A tryptophan just ahead of two active-site cysteines was the most distinctive residue of the binding site on the target, a bacterial thiol reductase thioredoxin. The binder was an antibody Fv. All structures were modeled, so every effect on binding should be read as a prediction rather than a measurement.

Target sequence: MNRGILYFSAPWCGPCKVMSPLIEQMEKQGKIKVKKINVDYDAQMPQKYSVKSVPTLILTDLDGNEISRKIGNLSEQQIQDFYNG

Starting design: VH: EVQLVESGGGLVQPGGSLRLSCAASGFTFRDFPMHWVRQAPGKGLEWVASIRIISGRTSYADSVKGRFTISADTSKNTAYLQMNSLRAEDTAVYYCARIGEIDGGGDREPLRFAYWGQGTLVTVSS VL: DIQMTQSPSSLSASVGDRVTITCRASQSIGNNLAWYQQKPGKAPKLLIYSASTLQSGVPSRFSGSRSGTDFTLTISSLQPEDFATYYCQQMSLITMSATFGQGTKVEIK

Numbering is sequential along each chain, and binder residues are marked VH or VL. Initially, target W12 was surrounded by VH F32, P33, I99, I102 and L111 and by VL L93 and M96. CDR-H2 engaged target V39, D40 and Y41, while VH E101 formed a salt bridge with target K17.

## Round 1: VH S55H and I102N

Together, VH S55H and I102N were predicted to be damaging. VH S55 had hydrogen-bonded to the backbone of target D40, and VH I102 had rested against target W12 and C13. Asparagine may have suited that nonpolar surface poorly, but the variant could not be placed reliably. The starting design remained the current lead.

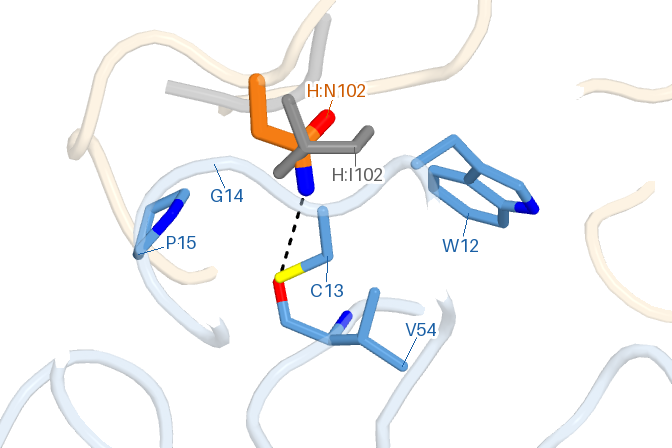
VH I102N near target W12, C13 and G14, with the old side chain gray, the new one orange and target residues blue. Throughout, dashed lines are the polar contacts of just the one model drawn; the text follows the consensus of the predictions, so the two can differ.

## Round 2: VH I102V and VL L93F

VH I102V with VL L93F was computed to be strongly favorable and became the current lead. In CDR-L3, phenylalanine kept leucine's contacts with target W12, V51, K52 and S53 and added V39 and V54, suggesting that the ring filled a hydrophobic recess more completely. In CDR-H3, the smaller valine lost contact with target C13 but gained a backbone hydrogen bond to W12. Either substitution could have contributed.

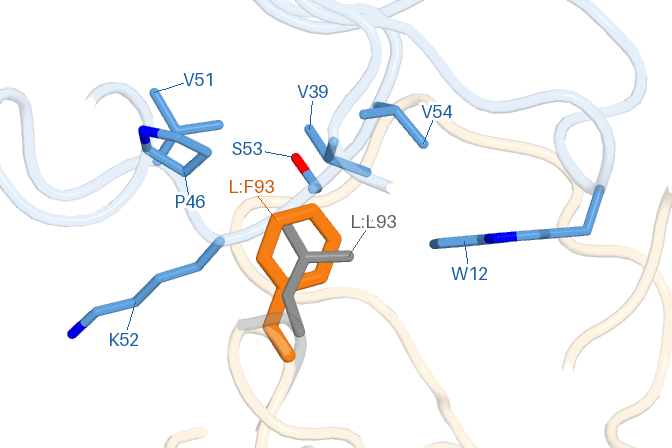
VL L93F among target W12, V39 and V51 to V54.

## Round 3: VH F32V and R52H

The combination of VH F32V and R52H was predicted to be severely damaging and was discarded. VH F32 had contacted target W12, while VH R52 had formed a salt bridge with target D40 and a hydrogen bond to the V39 backbone. No dependable model of the new contacts emerged, although a shorter, mostly neutral histidine would be unlikely to replace arginine's charge and reach.

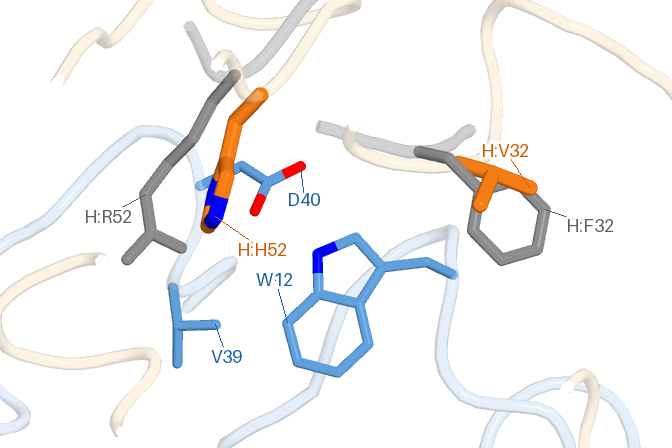
VH R52H and F32V with target W12, V39 and D40.

## Round 4: VH G104K and D107P

VH G104K and D107P were computed to be unfavorable as a pair and were not retained. In CDR-H3, lysine only grazed target P15, as glycine had, and proline lost aspartate's faint contact with target I71. Such marginal contacts did not explain the result; reduced loop flexibility was one possibility.

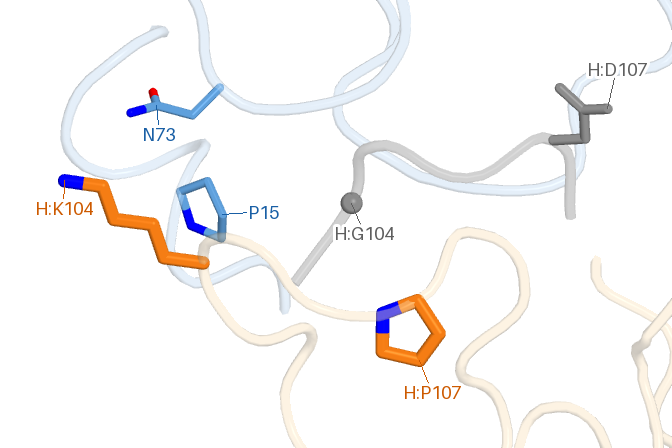
VH G104K and D107P near target P15 and N73, with the old binder superimposed on the new pose.

## Round 5: VH F32I and D103V

Introducing VH F32I and D103V was predicted to be highly damaging, so the current lead stood. Isoleucine still met target W12, and valine, like aspartate, hardly reached target P15. However, VH E101 lost its salt bridge to target K17, and VH V102 lost its backbone bond to target W12. One or both substitutions may have displaced this part of CDR-H3.

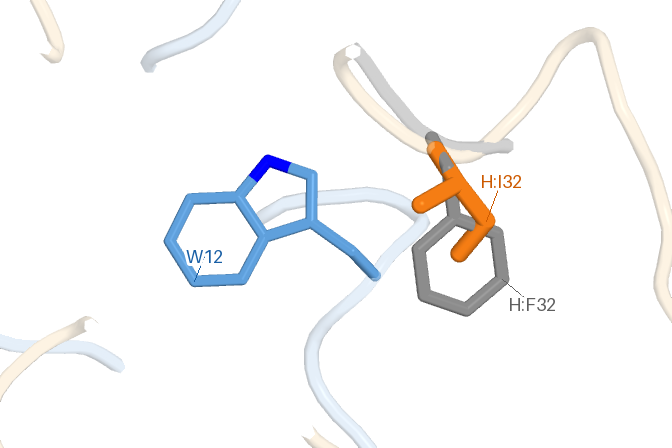
VH F32I beside target W12.

## Round 6: VH S55R and VL F93L

VH S55R with the reversion VL F93L was computed to be strongly unfavorable and was dropped. Leucine gave up the ring's contacts with target V39 and V54. Arginine stayed against target Y41 but lost serine's bond to the D40 backbone, and neighboring VH I54 lost its hydrogen bond to target Y41. Two separate patches thus appeared to loosen.

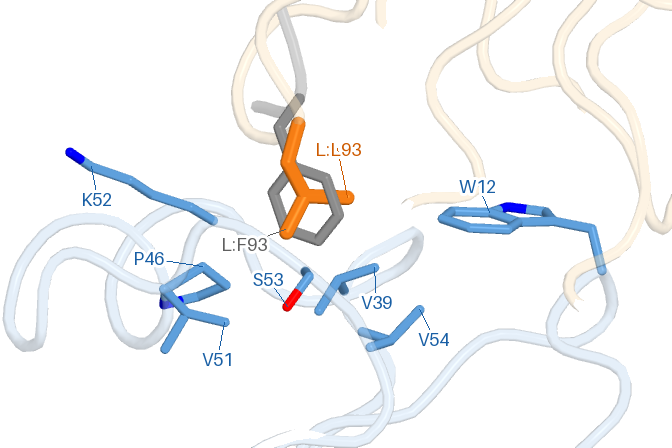
VL F93L with target W12, V39 and V51 to V54.

## Round 7: VH R52Y and E109A

Pairing VH R52Y with E109A was predicted to be severely damaging, and neither was kept. Tyrosine still touched target D40 but supplied neither the salt bridge nor the bond to the V39 backbone, while alanine lost glutamate's contact with target K52. VH E101 also lost its salt bridge. New packing elsewhere apparently could not offset the missing polar interactions.

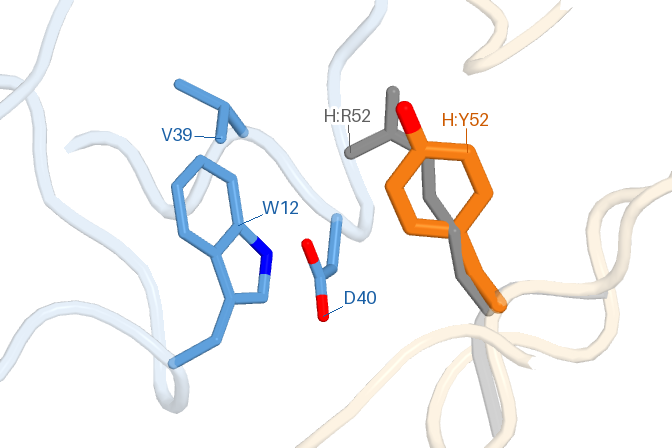
VH R52Y near target W12, V39 and D40.

## Round 8: VH D103S and VL I94Y

VH D103S and VL I94Y were jointly predicted to be advantageous and entered the current lead. Tyrosine preserved isoleucine's packing against target P46 and Q47, and also reached target V51 and hydrogen-bonded to its backbone. Serine, like aspartate, merely brushed target P15. The contacts pointed to tyrosine, which combines a broad ring with a polar tip, although its effect was not isolated.

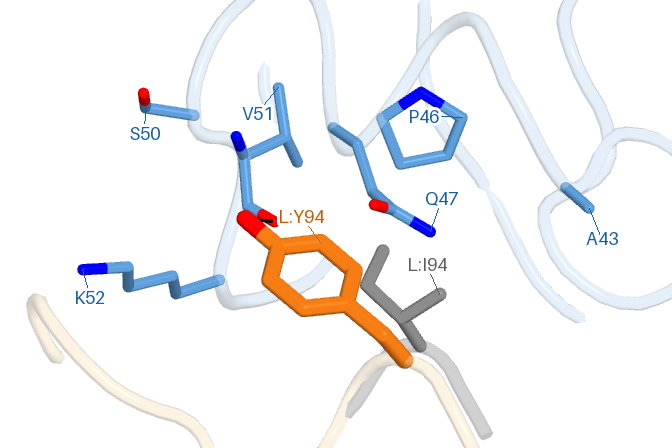
VL I94Y beside target P46, Q47 and V51.

## Round 9: VH D31L and V102L

Combined, VH D31L and V102L were computed to be unfavorable and were set aside. In CDR-H1, VH L31 retained contact with target P11, while VH L102 exchanged target C13 for V54. Both positions lost backbone hydrogen bonds to target W12, suggesting that the new side chains had shifted the main chain out of alignment.

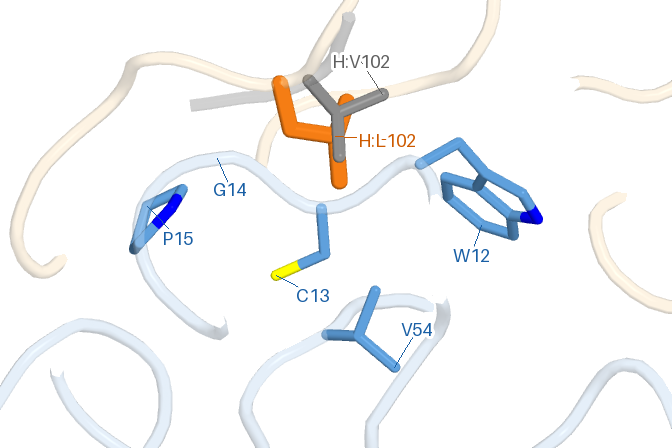
VH V102L with target W12, C13, G14 and V54.

## Round 10: VH G105S and G106L

The double substitution VH G105S and G106L was predicted to be damaging, leaving the current lead unchanged. Serine and leucine only skimmed target G72 and I71, respectively. The backbone bond from VH G106 to target S53 disappeared, as did that from VH E109 to target K52. The altered loop probably lay less closely along this target segment.

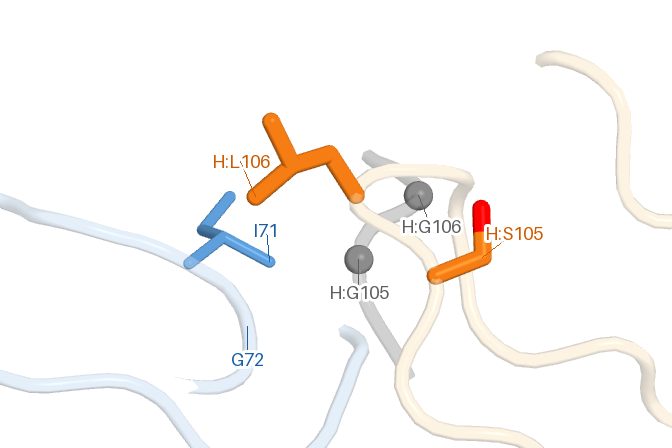
VH G105S and G106L near target I71 and G72.

## Round 11: VH S55G and L111F

VH S55G with L111F was computed to be highly unfavorable and was rejected. Glycine, lacking serine's side chain, lost the bond to target D40 and most of the contact with Y41. Phenylalanine met target W12 as leucine had, but CDR-H3 lost backbone bonds to target K52 and S53, perhaps because the larger ring crowded the loop.

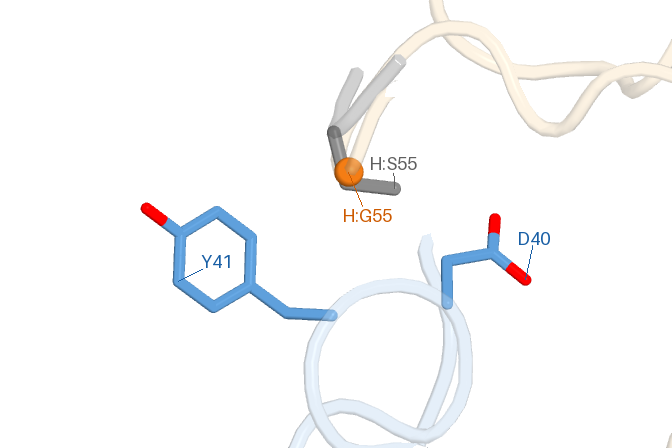
VH S55G beside target D40 and Y41.

## Round 12: VH G106P and VL Y94F

VH G106P alongside VL Y94F was predicted to be damaging and was not carried forward. Phenylalanine remained against target P46 and Q47 but, without the hydroxyl, made no hydrogen bond to target V51. Proline lost glycine's backbone bond to target S53, and VH L111 separated from target W12. New hydrogen bonds elsewhere in CDR-H3 seemingly did not compensate.

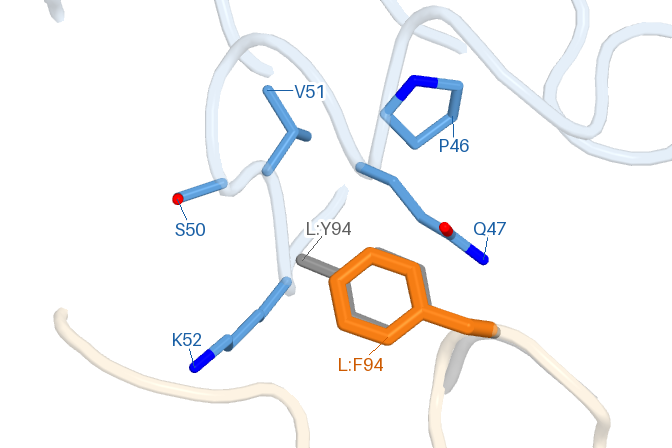
VL Y94F with target P46, Q47, V51 and K52.

## Round 13: VH G106E and E109D

Together, VH G106E and E109D were computed to be favorable and joined the current lead. VH E106 kept the backbone bond to target S53, and VH D109 preserved glutamate's bonds to the backbone of target K52 and V54 and its packing against S53. These unchanged contacts left the gain unexplained, though the shorter aspartate might have held the same arrangement with less loss of freedom.

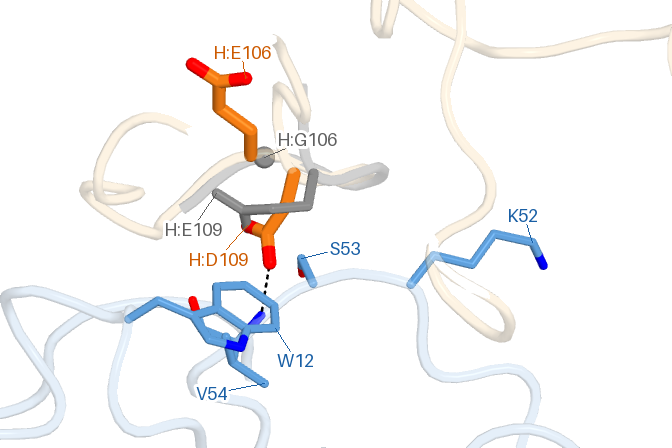
VH E109D and G106E near target K52, S53 and V54.

## Round 14: VH D109S and VL F93I

VH D109S with VL F93I was predicted to be severely damaging and was discarded. Serine lost both of aspartate's hydrogen bonds, to target K52 and V54, and isoleucine no longer reached target V39 or V51. The salt bridge from VH E101 to target K17 also vanished. As in round 6, an aliphatic residue covered less of the recess than phenylalanine.

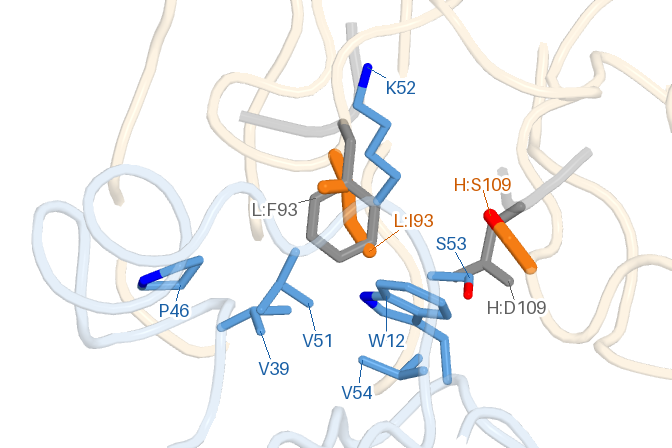
VL F93I and VH D109S among target W12, V39 and V51 to V54.

## Round 15: VH R57A and D109F

VH R57A and D109F were jointly computed to be strongly unfavorable, and the current lead was retained. Alanine removed arginine's hydrogen bonds to the backbone of target V39 and D40 and its packing against D40, Y41 and A43. Phenylalanine touched target K52 but reproduced neither of aspartate's hydrogen bonds. Both substitutions probably left target backbone groups without partners.

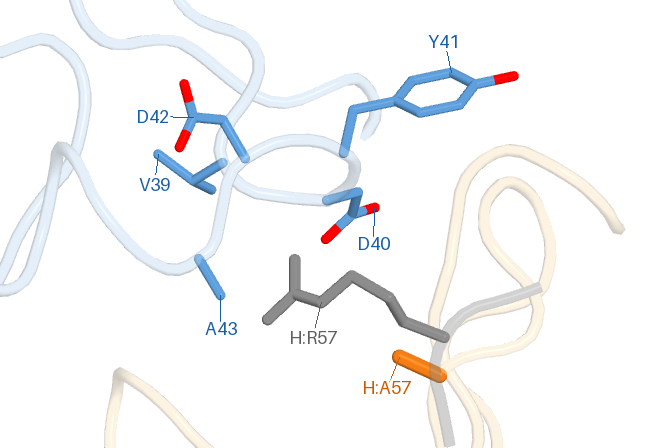
VH R57A beside target V39, D40, Y41 and A43.

## What the predictions favored

The best design came from round 13 and carried VH I102V, D103S, G106E and E109D with VL L93F and I94Y. Collectively, these substitutions were predicted to be strongly advantageous over the start, and the interface was modeled with confidence.

Final design: VH: EVQLVESGGGLVQPGGSLRLSCAASGFTFRDFPMHWVRQAPGKGLEWVASIRIISGRTSYADSVKGRFTISADTSKNTAYLQMNSLRAEDTAVYYCARIGEVSGGEDRDPLRFAYWGQGTLVTVSS VL: DIQMTQSPSSLSASVGDRVTITCRASQSIGNNLAWYQQKPGKAPKLLIYSASTLQSGVPSRFSGSRSGTDFTLTISSLQPEDFATYYCQQMSFYTMSATFGQGTKVEIK

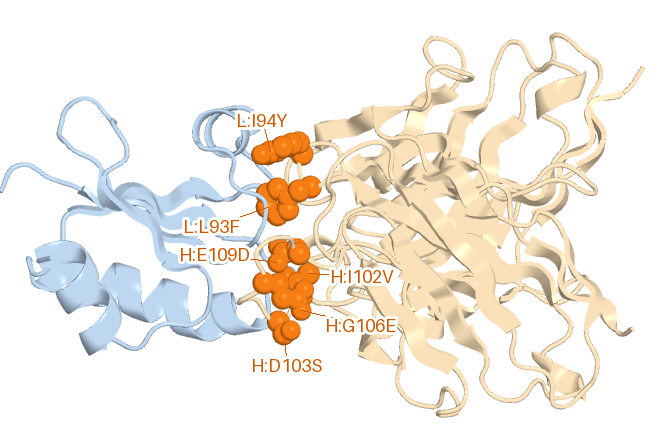
The final complex, with the target pale blue, the binder pale orange and side chains differing from the start as orange spheres.

The predictions favored a hydrophobic enclosure for target W12, built from VH F32, P33, I99, V102 and L111 and VL F93 and M96, with the VL F93 ring extending to target V39. Around target D40, they favored arginines at VH 52 and 57 and a small hydroxyl side chain at VH 55, while acidic VH E101 complemented target K17. The target backbone from V51 to V54 was best served by tyrosine at VL 94, aspartate at VH 109 and a CDR-H3 main chain able to hydrogen-bond to it.

Because substitutions came in pairs, these individual preferences remained inferences. The predictions argued against removing the CDR-H2 arginines, replacing VH S55, exchanging VH F32 or VL F93 for aliphatic residues, and placing proline at VH 106 or 107.